The starting design is a 78-residue helical minibinder directed at a HAD family hydrolase from Clostridiaceae. All structures and binding outcomes described here are computed, not measured.

Target sequence: MDGTLNQTERYAVEAFHKVFDDMGIHGVTDQQIIDQFGAISKDVLTLFLGKTPTEEQYQFYRNKLCEDELMLQYGAPYPGVPEMLDRLHQAGYTIAVCSNASLHHIEHVSHAIGITEKIDLMQPRIQSNPKSVSLKYLLDQEQPDWACMVGDRIFDLEAAKANHIPFVGCLYGFGPNELSKADIVVEHASEITQAIEQLQQ

Starting binder sequence: MSRVERLAERLTPERKAELKRRLERYVEADRRVAEHAQAGGPADTAINRAFFKAHADAVALLPDDLYLDEEDLEEFAQ

Predicted structure:
Amino acid sequence: MDGTLNQTERYAVEAFHKVFDDMGIHGVTDQQIIDQFGAISKDVLTLFLGKTPTEEQYQFYRNKLCEDELMLQYGAPYPGVPEMLDRLHQAGYTIAVCSNASLHHIEHVSHAIGITEKIDLMQPRIQSNPKSVSLKYLLDQEQPDWACMVGDRIFDLEAAKANHIPFVGCLYGFGPNELSKADIVVEHASEITQAIEQLQQ
Amino acid sequence: MSRVERLAERLTPERKAELKRRLERYVEADRRVAEHAQAGGPADTAINRAFFKAHADAVALLPDDLYLDEEDLEEFAQ
Repeated sequence: MDGTLNQTERYAVEAFHKVFDDMGIHGVTDQQIIDQFGAISKDVLTLFLGKTPTEEQYQFYRNKLCEDELMLQYGAPYPGVPEMLDRLHQAGYTIAVCSNASLHHIEHVSHAIGITEKIDLMQPRIQSNPKSVSLKYLLDQEQPDWACMVGDRIFDLEAAKANHIPFVGCLYGFGPNELSKADIVVEHASEITQAIEQLQQ
Repeated sequence: MSRVERLAERLTPERKAELKRRLERYVEADRRVAEHAQAGGPADTAINRAFFKAHADAVALLPDDLYLDEEDLEEFAQ
């Protein structure tokens, strides 16, 4: 979702800068923050703090990092995403979001960017497991004749490889240098439907 | 003020108690999904339906303008 369908950087970078400033953490660049999208929250703080945070530091960080209103105000799909999802449905595909986020987060983001009704299935992170476990669970439940993973990070590629399905790499997302092993790459969301159809043939 | 504290301020004692019960069911349903996924057996639609229902029931009591993450939901359920 984030970095593939949703332009998370439109609001999340500002939120991180605000909390880091409040904590006296200086010199963090926009790109350094973007590089951590999808990582475990405490690990992100540990990285930029330079040491293991105290529980008080972690709770301050977690409660001060407020994306909610910024997400509702500035959240937006990548250009062409809603139309691409419509084209996938017209072509007879089922659309599932498989995310390392909670179900509540997936629903909140999809609502904020106006694509909730275009998503057929939502598969959240299963406790502390990697995305490959969530994807396996989803595939076992749905038993599709054919499936493909679409994503922008190494985690998406690794999940697809572990589950033996093709992967479409979205170069417009957060990890364009991570996608060298993708089966197809796309530079714009409008290219995704055609890429999927090519892989299925 | 934490997000859990902000939520608690907006609820009557009756709503707090009901939300806590719904979140307890959600936490248990989430645990069962994780156990089933770890075991690696065939899909079990009953486990999955129970998870999505428990989540929807809990979220129905949450304010529209307050986002809570998994740590918040688990904290409230305790």

The binder's helices 2 and 3 lie against target Leu103, His104, Pro124, Ile126, Gln127, Tyr137 and Gln141. The following loop places binder Tyr67 among the target's histidines, and binder Asp69, Glu71 and Asp72 form salt bridges with target Arg62. Each mutant is made from, and compared with, the best design so far, called the parent.

## Ala34 to Val and Leu62 to Ala

Next to the parent, the mutant carrying Ala34 to Val and Leu62 to Ala is predicted to bind far worse. In the parent, Ala34 in helix 2 rests against target Gln127, and loop residue Leu62 grazes target His104. The mutant cannot be placed reliably on the target. Crowding by valine or lost support from leucine could be responsible, and neither mutation is kept.

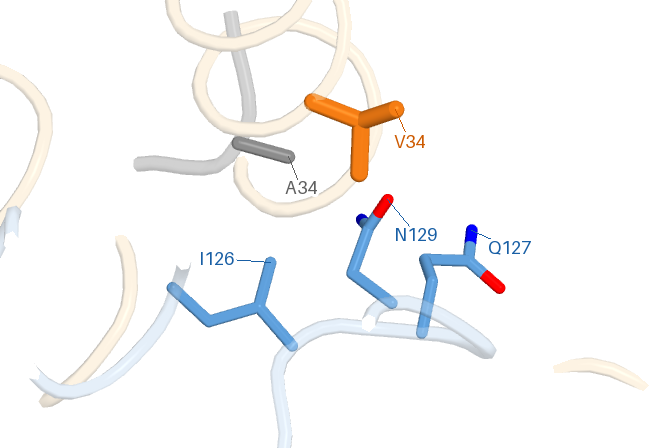
Binder Ala34 to Val near target Ile126, Gln127 and Asn129, with the old side chain gray, the new one orange and target residues blue. Here and below, any dashes link polar atoms that lie close in one sampled model; the text goes by what most predictions agree on, which may be fewer bonds.

## Glu71 to Phe

The model estimates that Glu71 to Phe diminishes binding. This helix 4 glutamate hydrogen-bonds to target Tyr58 and pairs with target Arg62. Phenylalanine can do neither, which probably explains why no dependable binding mode emerges. Glu71 stays.

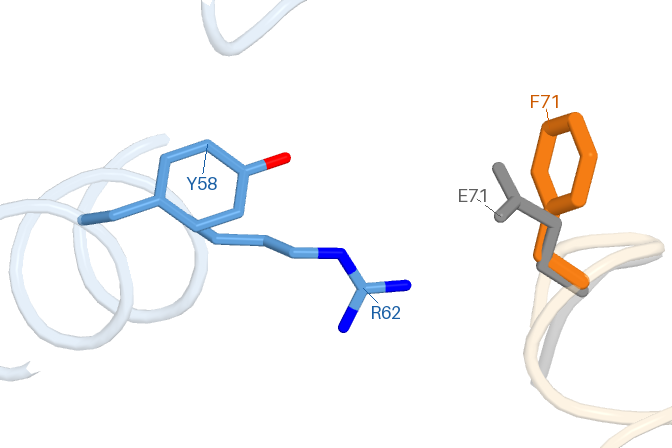
Binder Glu71 to Phe beside target Tyr58 and Arg62.

## Tyr67 to Gln and Glu71 to Phe

With Tyr67 to Gln and Glu71 to Phe together, the predicted hold is far looser, and the binder's position is uncertain. The parent's Tyr67 contacts target Asp68, His104, His105 and His108 and hydrogen-bonds to His105. The decline exceeds that with Phe71 alone, suggesting that glutamine poorly replaces the broad ring. Both mutations are dropped.

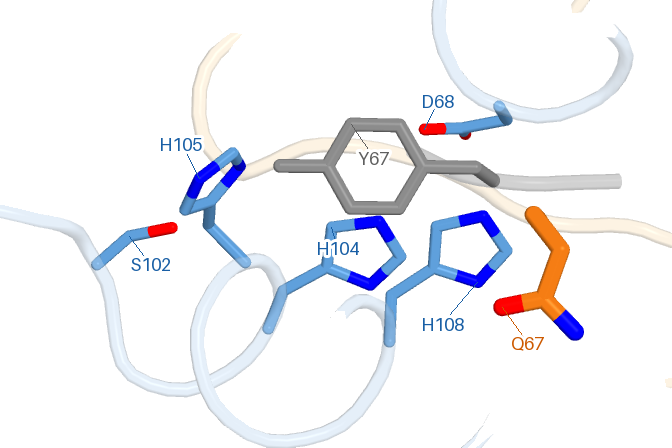
Binder Tyr67 to Gln with target Asp68, Ser102, His104, His105 and His108.

## Ser2 to Gln

Ser2 to Gln leaves computed binding essentially flat. Near the binder's N-terminus, serine only brushes target Asn63, whereas the longer glutamine lies against it. This added contact appears to matter little, and the parent is retained.

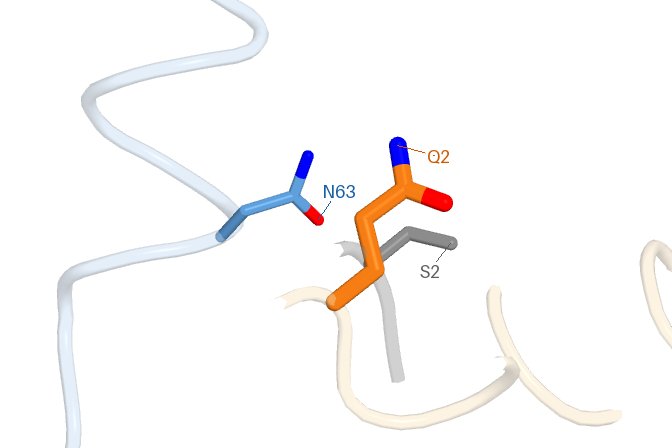
Binder Ser2 to Gln beside target Asn63.

## Tyr67 to Arg

Relative to the parent, the Tyr67 to Arg mutant is expected to bind far worse. No reliable complex is obtained, although arginine could in principle pair with target Asp68. As with glutamine, a flexible polar chain seems unable to replace an aromatic ring among the target's histidines. Tyr67 stays.

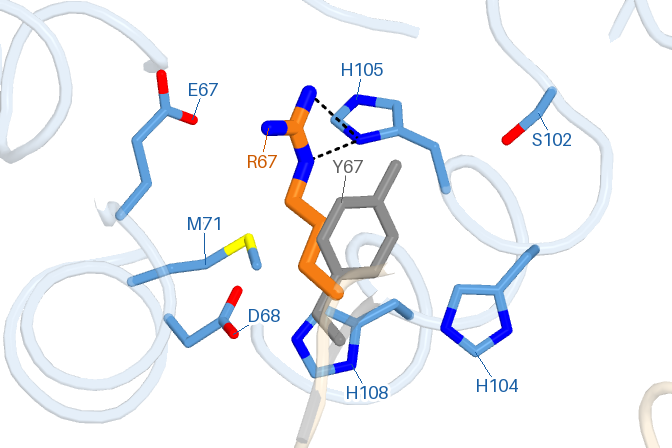
Binder Tyr67 to Arg with target Glu67, Asp68, His104, His105, His108 and their neighbours.

## Ala43 to Leu

By the model's estimate, Ala43 to Leu weakens binding. The alanine, in the loop between helices 2 and 3, touches target Gln141. Leucine leaves the docking uncertain, perhaps because a bulky hydrophobic group fits poorly at this polar edge. It is not kept.

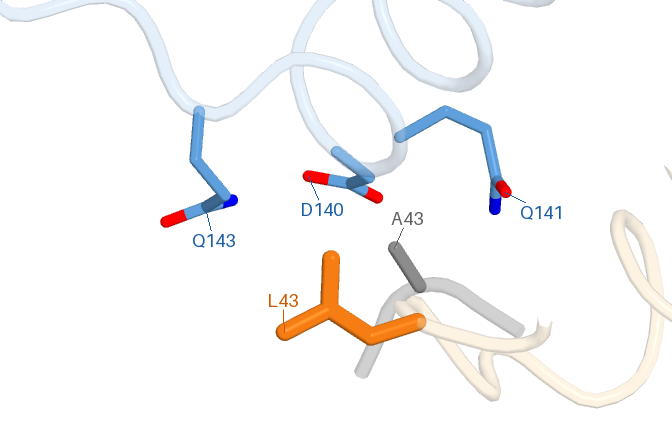
Binder Ala43 to Leu near target Asp140, Gln141 and Gln143.

## Phe52 to Tyr and His55 to Tyr

Changing Phe52 to Tyr and His55 to Tyr, both in helix 3, tightens the predicted hold. Tyr52 keeps phenylalanine's contact with target Leu103 and adds a hydrogen bond to the backbone of target Met122. Tyr55 still lies against target Leu103 and His104, but exchanges histidine's bond to the His104 backbone for one to target Glu107. Each tyrosine thus combines ring packing with a new polar partner, though this mutant cannot separate their contributions. It becomes the parent.

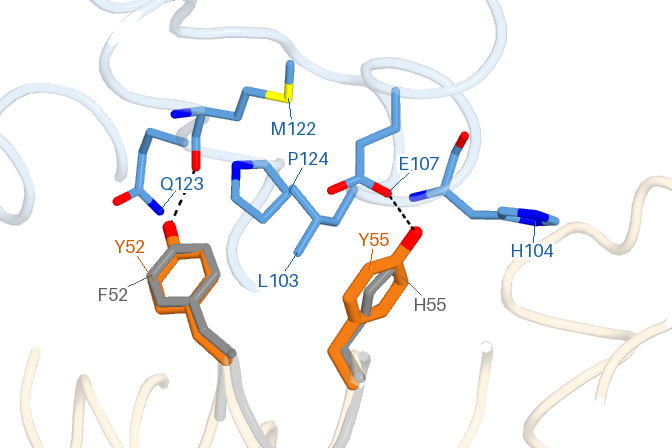
Binder Phe52 to Tyr and His55 to Tyr with target Leu103, His104, Glu107, Met122, Gln123 and Pro124.

## Leu68 to Val

The computed outcome of Leu68 to Val is strongly negative for binding. Both residues hydrogen-bond to target His104 through the binder's loop backbone. Elsewhere, binder Asn48 switches its hydrogen bond from target Tyr137 to Gln141, and binder Ala43 gains contact with target Tyr137 and Asp140. These shifts do not readily explain the decline; leucine may help shape the loop. Leu68 stays.

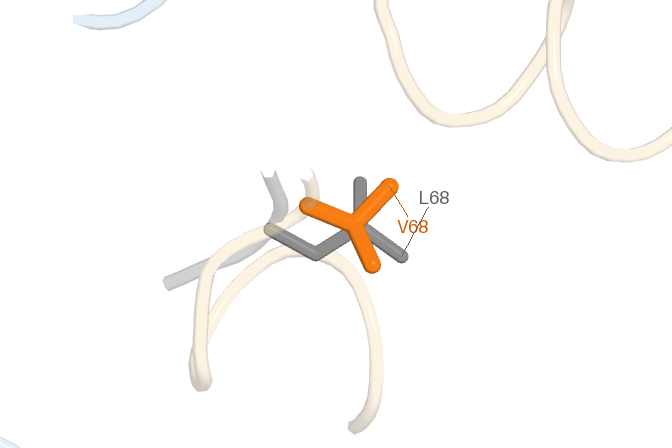
Binder Leu68 to Val, with no target residue close enough to be drawn.

## Asn48 to Gly and Phe51 to Tyr

Against the parent, the mutant with Asn48 to Gly and Phe51 to Tyr is predicted to bind far worse, with no well-defined placement. In the parent's helix 3, Asn48 hydrogen-bonds to target Tyr137, and Phe51 sits on target Leu103 and Pro124. Glycine removes that bond and may destabilize the helix, while tyrosine brings a hydroxyl to a nonpolar patch. Either could be costly, and both are discarded.

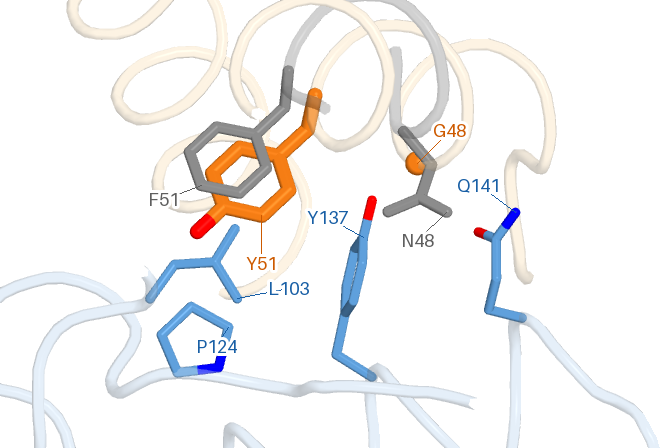
Binder Asn48 to Gly and Phe51 to Tyr with target Leu103, Pro124, Tyr137 and Gln141.

## Glu70 to Gln

The model estimates that Glu70 to Gln boosts binding. Both side chains at this helix 4 position merely skim target Ser102, so the contacts do not explain the gain. Removing a charge from an acidic stretch of the binder may ease repulsion. Gln70 is carried forward.

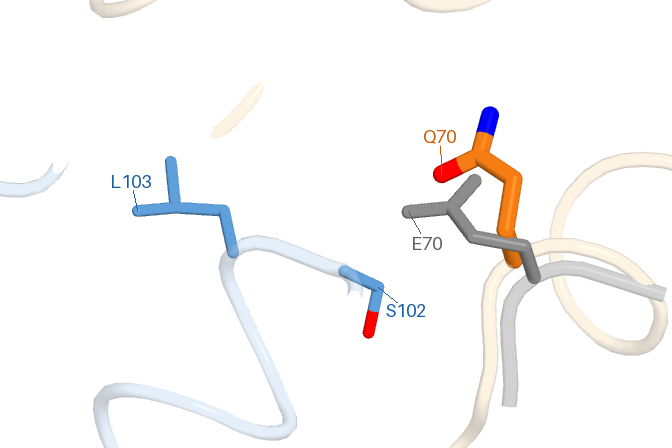
Binder Glu70 to Gln near target Ser102 and Leu103.

## Ala34 to Leu and Ala37 to Ile

With Ala34 to Leu and Ala37 to Ile, the expected hold is much looser. The parent's helix 2 alanines meet target Gln127 and Ile126, respectively, whereas the mutant finds no convincing fit. Both mutants that enlarge position 34 fare badly, hinting at limited room, but each carries a second mutation. The parent is unchanged.

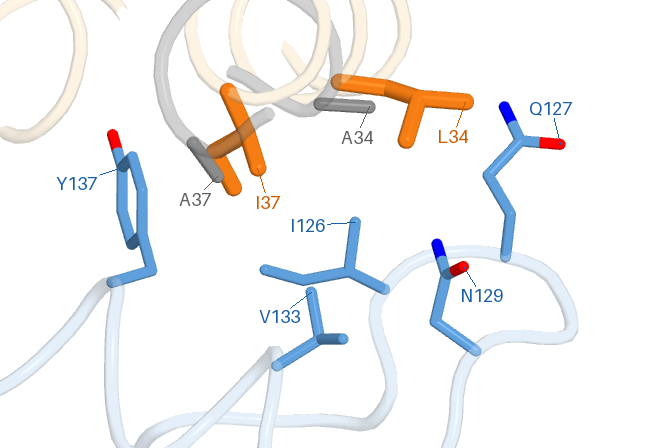
Binder Ala34 to Leu and Ala37 to Ile with target Ile126, Gln127, Asn129, Val133 and Tyr137.

## Tyr55 to His

Reverting Tyr55 to His is computed to be strongly unfavorable for binding. Histidine regains its bond to the backbone of target His104 but loses contact with target Glu107. Binder Leu68 also loses its backbone bond to His104, while binder Asn48 gains a bond to target Gln141. This isolates Tyr55 as important, probably through its reach to Glu107, and it is retained.

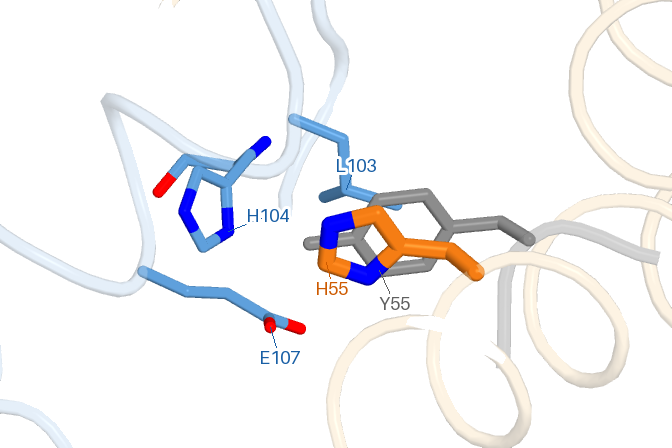
Binder Tyr55 to His with target Leu103, His104 and Glu107.

## Leu68 to Asn

Compared with the parent, the Leu68 to Asn mutant is predicted to bind far worse and lacks a trustworthy docked structure. Asparagine could in principle keep leucine's backbone bond to target His104. Since valine also fares badly, leucine's shape as well as its hydrophobicity may support the loop. Leu68 stays.

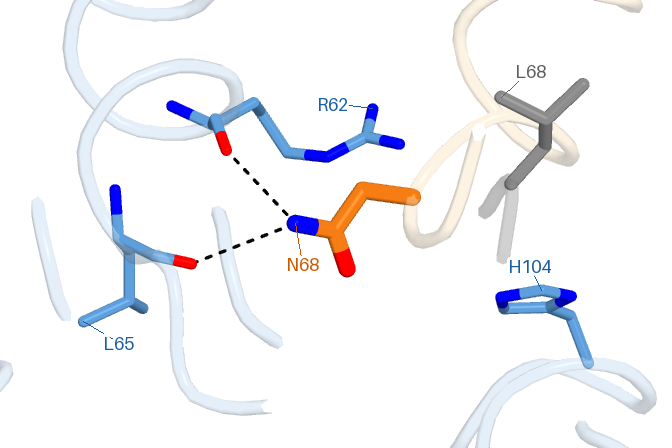
Binder Leu68 to Asn near target Arg62, Leu65 and His104.

## His36 to Tyr

In the model, His36 to Tyr leaves binding about the same. The helix 2 histidine scarcely reaches target Tyr137, and the larger tyrosine settles against it. Again, added contact brings no evident benefit, and His36 remains.

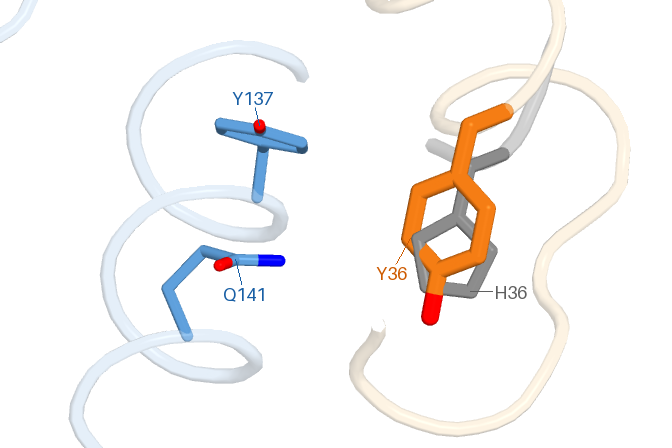
Binder His36 to Tyr near target Tyr137 and Gln141.

## Ala37 to Val

Ala37 to Val makes the predicted hold tighter. Valine keeps alanine's contact with target Ile126 and also reaches target Tyr137, although binder Ala43 loses contact with target Gln141. A modest increase in hydrophobic bulk probably fills the space between Ile126 and Tyr137. The earlier isoleucine may be too large, or may have been undermined by its partner Leu34. Val37 is kept.

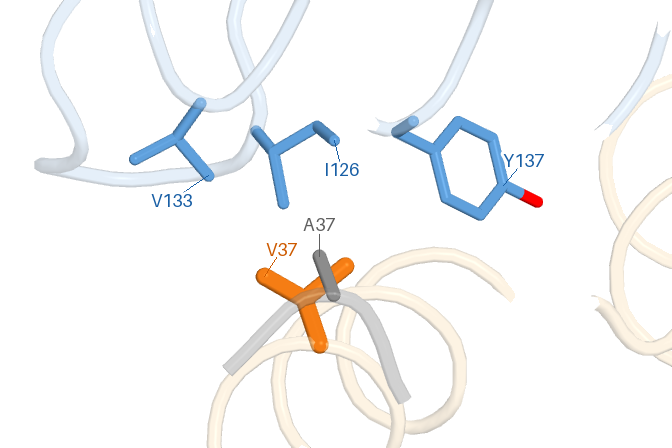
Binder Ala37 to Val with target Ile126, Val133 and Tyr137.

## The final design and the target's preferences

The best design carries Ala37 to Val, Phe52 to Tyr, His55 to Tyr and Glu70 to Gln. It is predicted to bind far better than the starting design, through a confidently modelled interface.

Final binder sequence: MSRVERLAERLTPERKAELKRRLERYVEADRRVAEHVQAGGPADTAINRAFYKAYADAVALLPDDLYLDQEDLEEFAQ

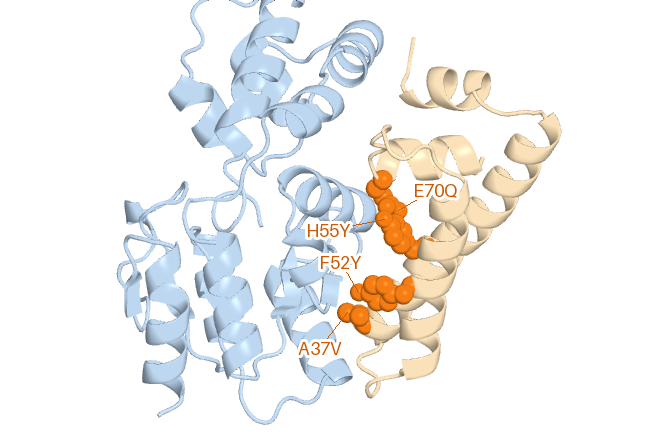
The final complex, with the target pale blue, the binder pale orange and side chains that differ from the start as orange spheres.

The predictions favor aromatic binder residues around target Leu103 and the nearby histidines. Tyr55 reaches target Glu107, and Tyr67 lies against target His104, His105 and His108. Phe51 and Tyr52 complete the cover of Leu103, although neither is tested alone. The models also favor valine at binder position 37, against target Ile126 and Tyr137, and leucine at binder position 68. Charge preferences are local, with glutamate favored at 71, where it joins binder Asp69 and Asp72 around target Arg62, and neutral glutamine at 70.

The predictions argue against flexible polar residues at binder position 67, histidine at 55, valine or asparagine at 68, phenylalanine at 71 and leucine at 43. On the weaker evidence of double mutants, Ala34, Asn48, Phe51 and Leu62 are best left in place in the binder. Extra contact from positions 2 and 36 offers no clear predicted gain.